Biochemist: The target is a bacterial DUF2384 domain-containing protein, or possibly one domain of it: MATLAPEAADRGAVLTAAVARIADLWQWNNGRLGQVLGLSPATVSRLRHGQARLDPASKSFEAGQFLLRLFRSLDALLGSDDDAARRWLEADNLDLGGKPIDHVGTMRGLMGLCDYVDAWRARV

The starting minibinder is: MSDREEFRDLLDFVEYLFREAVRKGDEDGLEEAISLISKLSSYADSPEAPEALEEFDRFIEEYLQ

Predicted structure:
Amino acid sequence: MATLAPEAADRGAVLTAAVARIADLWQWNNGRLGQVLGLSPATVSRLRHGQARLDPASKSFEAGQFLLRLFRSLDALLGSDDDAARRWLEADNLDLGGKPIDHVGTMRGLMGLCDYVDAWRARV
Amino acid sequence: MSDREEFRDLLDFVEYLFREAVRKGDEDGLEEAISLISKLSSYADSPEAPEALEEFDRFIEEYLQ
């Protein structure tokens, strides 16, 4: 018995699942994820419960793409240790002049973190 | 961000979920990862997607033996 209806990629749904899972793994509340995505905590709650999805044409989707990139870069640097990644984000970092997590609320800050982590990966 | 970069980032994330689920013995996590990889197959328009997905499928089969 075969399904005849091909399914096109749902980029919004896939990225929404990824960022929601990242927020769970890093133990972020809806306020923190909302700061990254530029969305209210109520909207974030709906995203995390599968009741909404990011619109691929939105700035929130773009922020989600870079959040995913940051997760991938930290995962590569820290050896898939989510506790270490959480601690890294919350610890004072002299190179960044403060805590890395304080940079995730702007696109420039999020992209800068991705670049910073990638530079460390290149030294190993 | 390009569609190719997005696809690679998503694939790497799903691989991470799968490896962690295996390490933890988390069967619900395994099903989540397999479900997400099936959705990524709709990126078939990327010239690199078929090979990357086949490589990941072989990786999954090795873990499920």

All structures and binding outcomes here are predicted by a model, and none is measured in an assay.

Do L to N at position 17 and K to M at position 39 of the binder improve predicted binding, or are they a liability?

Structural biologist: They're a large liability, so the starting design remains the incumbent. Its L17 packs against the target's R21, and its K39 against V14. The mutant can't be placed reliably, leaving it unclear which mutation does the damage.

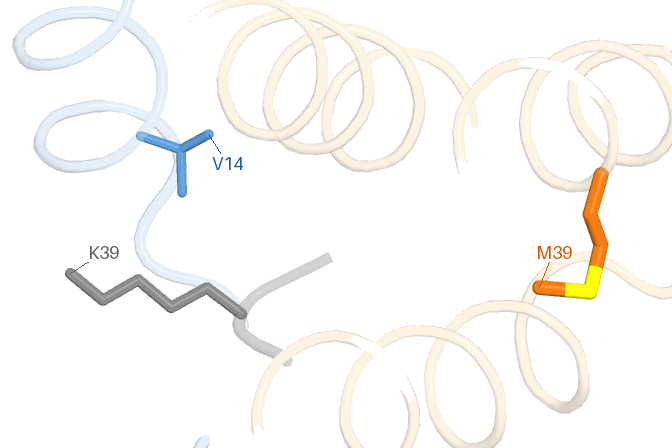
K to M at position 39, overlaid on the incumbent's pose near target V14, with the old side chain gray, the new one orange and the target blue. Each close-up shows one of several predicted models, with close polar atoms joined by dashes; the text goes by what most predictions agree on, which may be fewer bonds.

Biochemist: With L to F at position 10 and F to I at position 13, is the binder expected to bind less or more avidly?

Structural biologist: Far less avidly, with no trustworthy pose. The binder's L10 touches the target's V14, L15 and L68, while F13 sits among A18, R21, I22, L68 and F71. Both replacements are hydrophobic, so I suspect shape matters in this largely nonpolar patch.

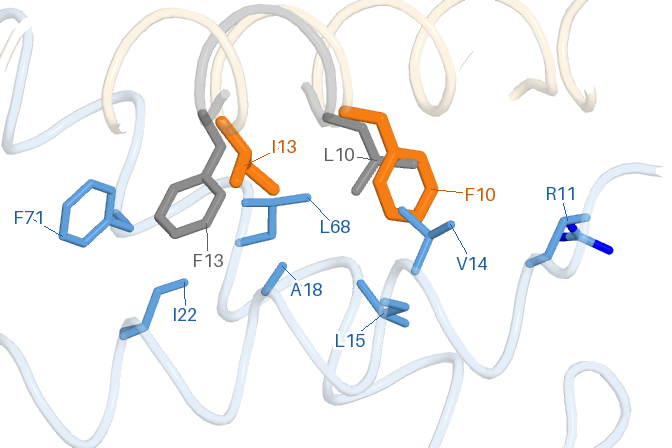
L to F at position 10 and F to I at position 13, overlaid on the incumbent's pose near target V14, L15, I22, L68 and F71.

Biochemist: Do M to Y at position 1 and F to T at position 13 give the target a stronger predicted partner?

Structural biologist: No, a much weaker one, whose placement is uncertain. The binder's terminal M1 rests on the target's Q65, F66 and R69. Small, polar threonine probably can't fill the space F13 occupies, though the tyrosine may contribute too.

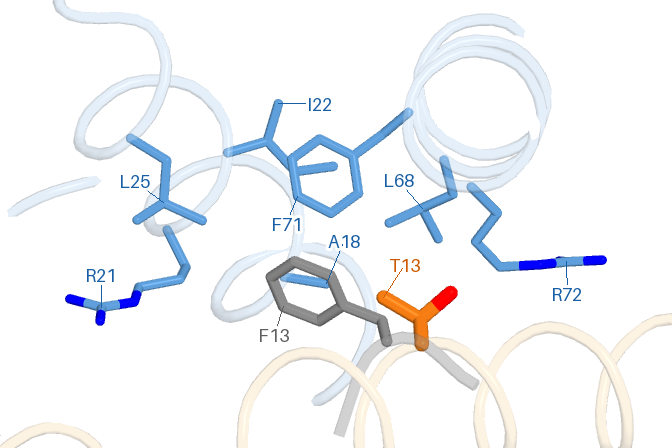
F to T at position 13, with target A18, R21, I22, L68 and F71.

Biochemist: Take M to I at position 1, E to M at position 6, D to M at position 9 and Y to K at position 16. I claim predicted binding stays about equal. True or false?

Structural biologist: False; it's better, and this becomes the incumbent. The binder's Y16 packed on the target's L25, F71, D75 and S80 and hydrogen-bonded to D82. K16 still touches F71, but forms salt bridges with D75 and D82 and hydrogen bonds with S80, so a positive charge seems to suit that acidic corner.

The binder's I1 keeps Q65 and F66. M9 lies against L68, R69 and R72 without the aspartate's salt bridges, and M6 touches only Q65, while D3 picks up the target's R11. No single mutation can take the credit.

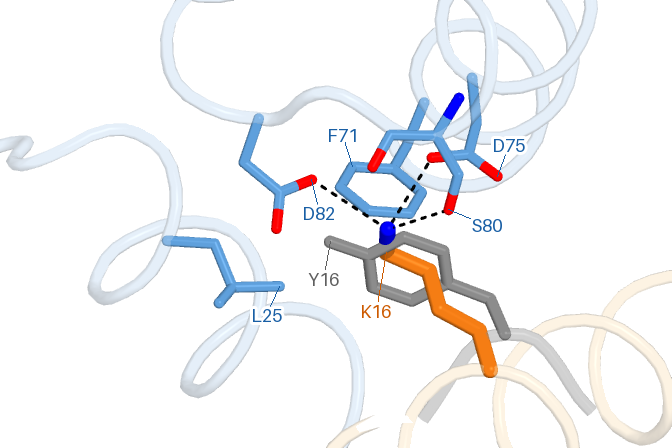
Y to K at position 16, with target F71, D75, S80 and D82.

Biochemist: Do M to E at position 6 and L to M at position 40 help or hurt in the model?

Structural biologist: Neither; they're neutral and aren't kept. The binder's E6 recovers its salt bridge with the target's R11, packing on F61 and hydrogen bond to Q65. M40 settles against V14, which leucine only grazed. Meanwhile the binder's D45 nears the target's like-charged E7, possibly offsetting those gains.

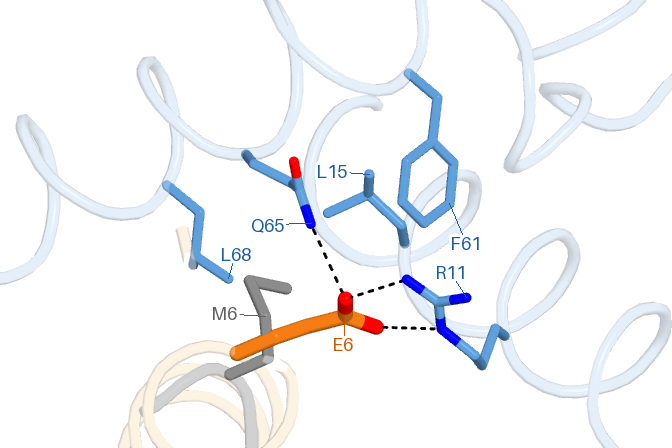
M to E at position 6, with target R11, F61 and Q65.

Biochemist: Is predicted binding less or more avid with F to D at position 13 and Y to F at position 43?

Structural biologist: Much less avid, and no reliable pose emerges. The binder's Y43, which lies against the target's R11, loses only a hydroxyl. I suspect D13 more, since it puts a charge where an aromatic ring met I22, L68 and F71.

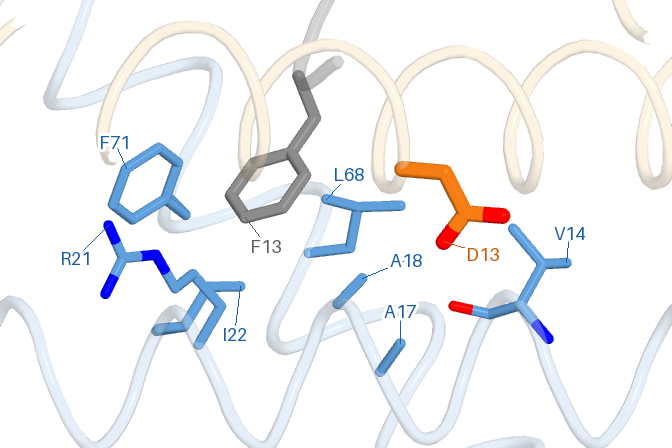
F to D at position 13, overlaid on the incumbent's pose near target I22, L68 and F71.

Biochemist: Do I to Y at position 1, L to P at position 36, K to R at position 39 and S to Q at position 42 make a stronger predicted partner?

Structural biologist: No, a weaker one. The binder's L36 packed on the target's V14 and A17; proline loses both and may distort the second helix. Y1 keeps the same neighbors, position 39 shifts from A13 to V14, and position 42 from E7 to D10. The binder's E32 also loses its salt bridge with R21. Proline is my main suspect, but it isn't isolated.

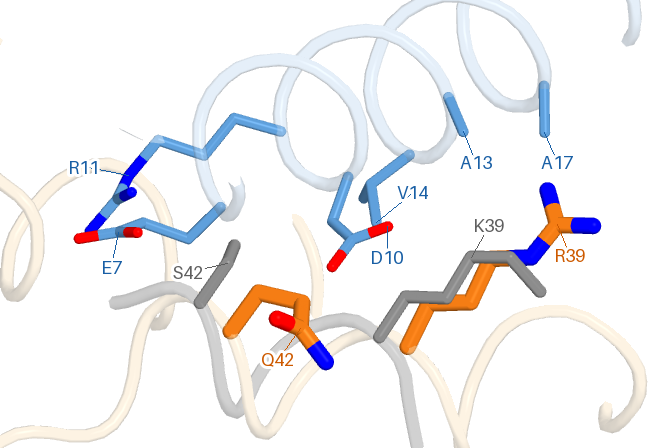
K to R at position 39 and S to Q at position 42, with target E7, D10, R11, A13 and V14.

Biochemist: My claim is that M to E at position 6, E to Q at position 32 and P to R at position 50 leave predicted binding about equal. True or false?

Structural biologist: False; the mutant does better and takes over. The binder's E6 again engages the target's R11, F61 and Q65, and S42 exchanges a backbone hydrogen bond with R11 for a hydrogen bond to D10. Q32 gives up the R21 salt bridge, and position 50 makes no lasting contact either way. Since E6 also appears in a neutral mutant, the contacts don't settle the cause.

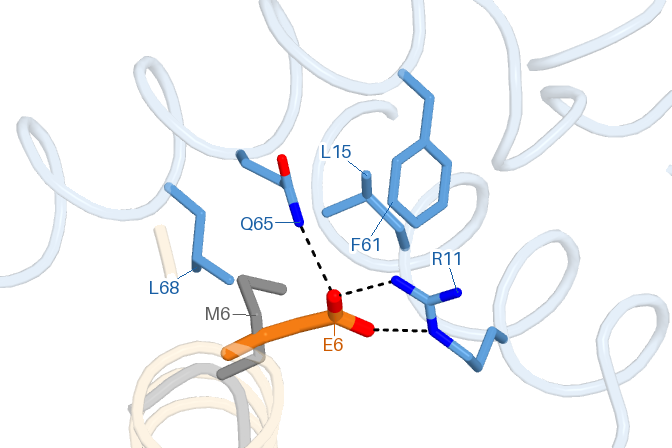
M to E at position 6, with target R11, F61 and Q65.

Biochemist: Are L to M at position 40 and S to L at position 41 a predicted improvement or a liability?

Structural biologist: An improvement, and both are carried forward. The binder's M40 packs on the target's V14, as leucine does in the incumbent, and Y43 now reaches V14 too. Position 41 has no steady target contact, though leucine might stabilize the helix better than serine.

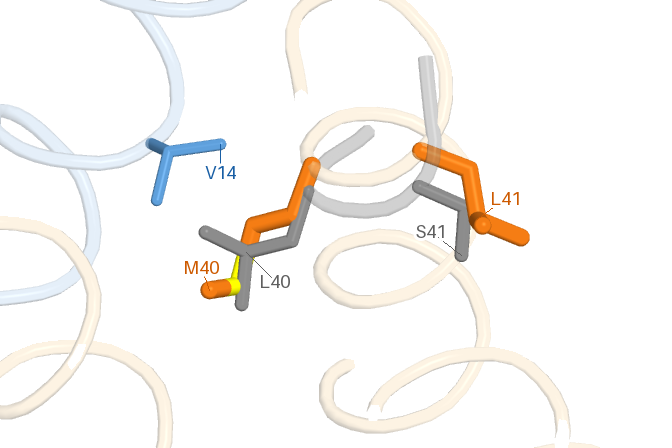
L to M at position 40 and S to L at position 41, with target V14.

Biochemist: With E to P at position 5, L to S at position 17 and Y to E at position 43, is modelled binding less or more avid?

Structural biologist: Far less avid, with no dependable pose. Each mutation is a plausible cause. Proline could disrupt the binder's first helix where E5 brushes the target's R69, and serine removes L17's bulk against R21. Y43 covers E7, D10, R11 and V14, so glutamate there would face acidic neighbors.

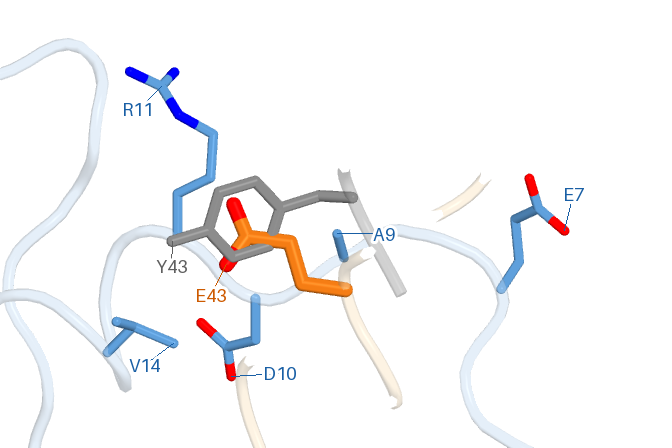
Y to E at position 43, with target E7, D10, R11 and V14.

Biochemist: Do E to M at position 20 and L to M at position 36 yield a stronger partner in the predictions?

Structural biologist: Yes, a stronger one, and it's the new incumbent. The binder's E20 had no steady contact, whereas M20 reaches the target's L25. Position 36 moves from V14 and A17 to A17 and A18. Flexible, nonpolar methionines plausibly suit these hydrophobic surfaces, though their contributions can't be separated.

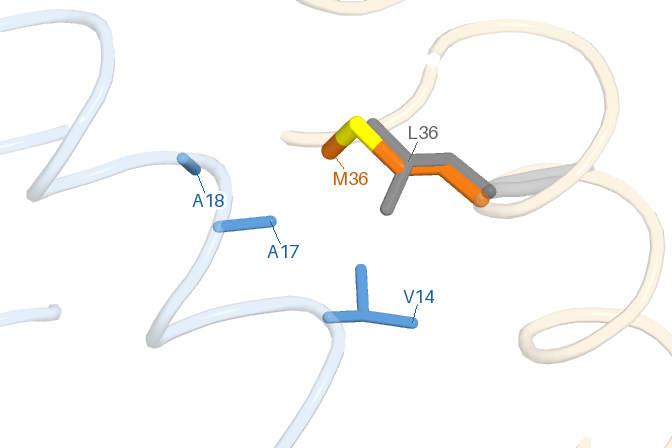
L to M at position 36, with target V14, A17 and A18.

Biochemist: True or false: L to Y at position 10, K to E at position 16 and D to E at position 26 leave predicted binding about equal?

Structural biologist: False; it's far worse, and the model can't place the mutant confidently. The binder's E16 would face the target's D75 and D82, likely turning attraction into repulsion. Tyrosine may also crowd L10's site against V14 and L68. D26 only skims R21, so it seems a lesser suspect.

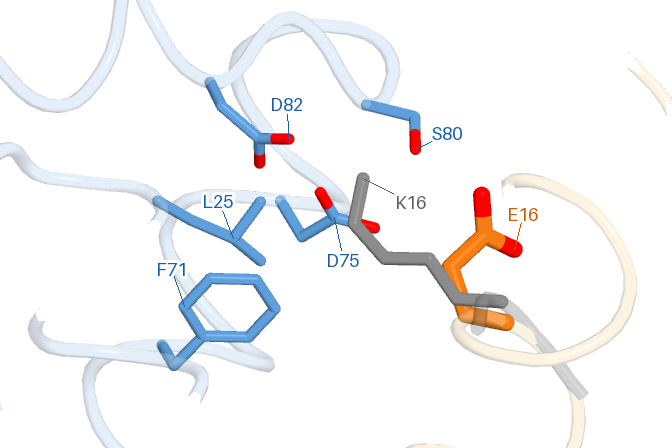
K to E at position 16, overlaid on the incumbent's pose near target D75, S80 and D82.

Biochemist: Do S to T at position 42 and F to A at position 59 improve predicted binding or impair it?

Structural biologist: Neither, so the incumbent stays. The binder's T42 keeps serine's hydrogen bond to the target's D10 and adds some packing there. Position 59, in the third helix, has no steady target contact.

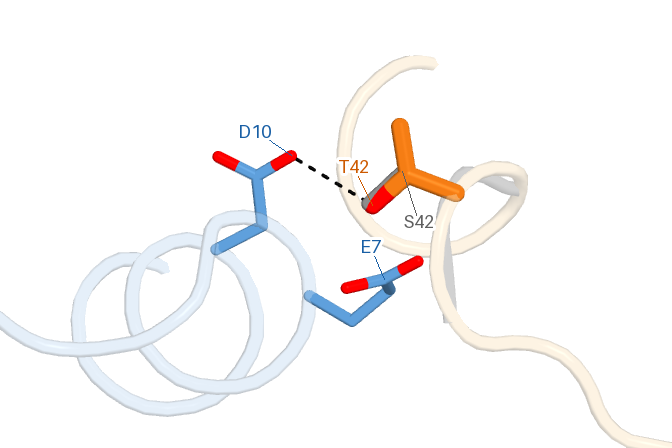
S to T at position 42, with target E7 and D10.

Biochemist: Is S to T at position 42 with I to T at position 60 expected to bind less or more avidly?

Structural biologist: Less avidly. The binder's T42 meets the target's D10 just as in the neutral mutant, which points toward position 60. Neither residue there holds a target contact, so perhaps threonine weakens the binder's own fold.

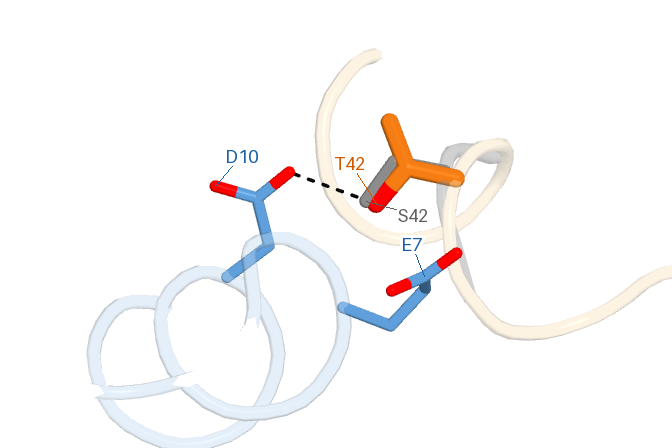
S to T at position 42, with target E7 and D10.

Biochemist: Do S to T at position 2 and F to A at position 59 offer a stronger predicted partner?

Structural biologist: No, an equivalent one, and neither is kept. These binder positions make no lasting target contact before or after, which fits the result.

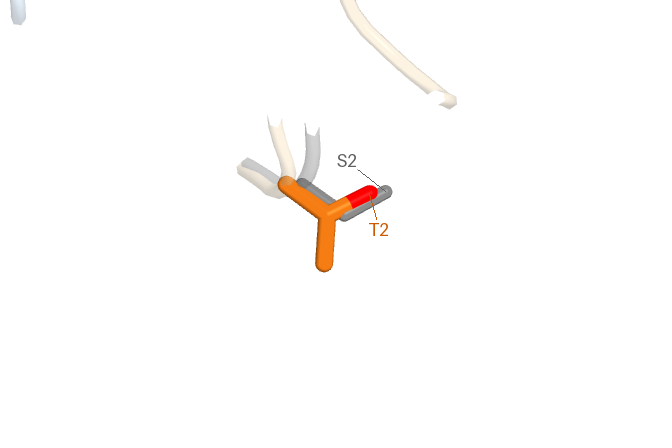
S to T at position 2, with no target residue close enough to draw.

Biochemist: I claim E to N at position 6 with K to R at position 16 matches the incumbent's predicted binding. True or false?

Structural biologist: False; it's worse. The binder's N6 merely touches the target's Q65, losing the hydrogen bond there, the R11 salt bridge and the F61 packing. R16 keeps the salt bridges with D75 and D82 and the bond to S80's backbone, but loses lysine's other hydrogen bond to S80. Either mutation could be responsible.

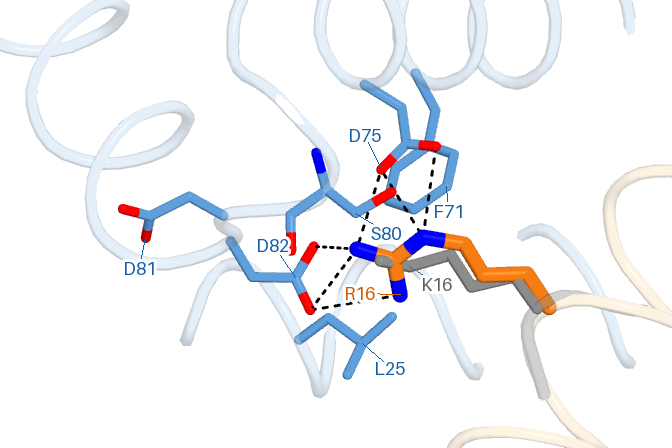
K to R at position 16, with target F71, D75, S80 and D82.

Biochemist: Are E to I at position 31 and A to V at position 33 a help or a liability in the model?

Structural biologist: A help, and this mutant becomes the incumbent. Both sit in the binder's second helix without steady target contact, old or new, so the contacts don't explain the gain.

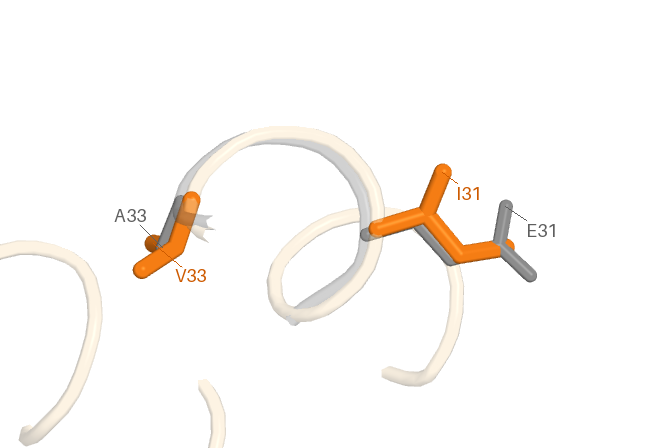
E to I at position 31 and A to V at position 33, with no target residue close enough to draw.

Biochemist: On this incumbent, do S to T at position 42 and F to A at position 59 make predicted binding less or more avid?

Structural biologist: About equally avid, so they aren't adopted. The binder's T42 again preserves the hydrogen bond to the target's D10 and packs against it, while position 59 stays out of the interface.

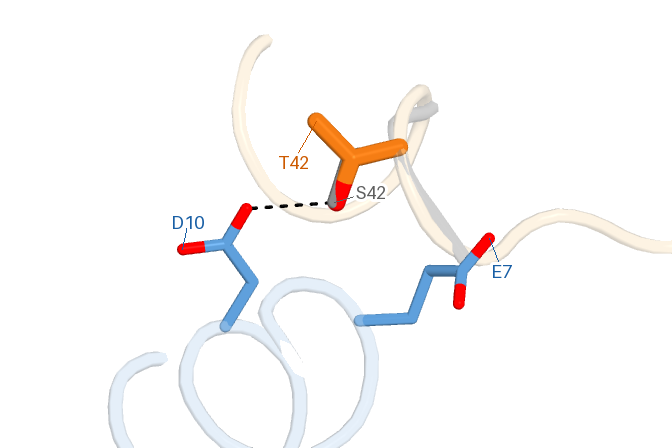
S to T at position 42, with target E7 and D10.

Biochemist: Which design is best overall?

Structural biologist: The incumbent that gained I31 and V33, predicted to bind far better than the start and with a confidently modelled interface: ISDREEFRMLLDFVEKLFRMAVRKGDEDGLIQVISMISKMLSYADSPEAREALEEFDRFIEEYLQ

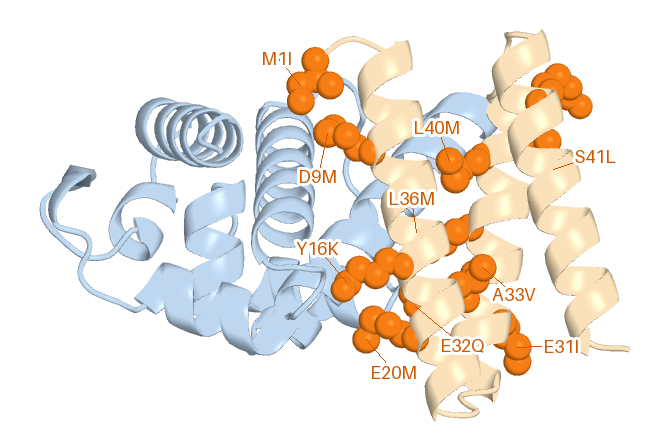
The final complex, with the target pale blue, the binder pale orange and side chains that differ from the start as orange spheres.

Biochemist: What does this target want from a binder?

Structural biologist: The predictions favor a hydrophobic center with matched charges around it. On the binder's first helix, that means F13 against the target's A18, R21, I22, L68 and F71, flanked by nonpolar M9, L10, L17 and M20, with I1 just ahead of the helix on F66. The binder's K16 complements the target's D75 and D82, while acidic D3 and E6 pair with R11, and D12 with R72.

On the second helix, they favor M36 and M40 over the target's V14, A17 and A18, aromatic Y43 across E7, D10 and R11, and a small hydroxyl side chain at position 42 for D10. The binder's K39 lies along D10, A13 and V14, and Q32 hydrogen-bonds to R21.

They disfavor mutants that replace F13, put an aromatic at position 10, a small polar residue at 17, an acid at 16 or 43, threonine at 60, or proline at helical positions 5 or 36. All of those come with other mutations, so each warning is an inference.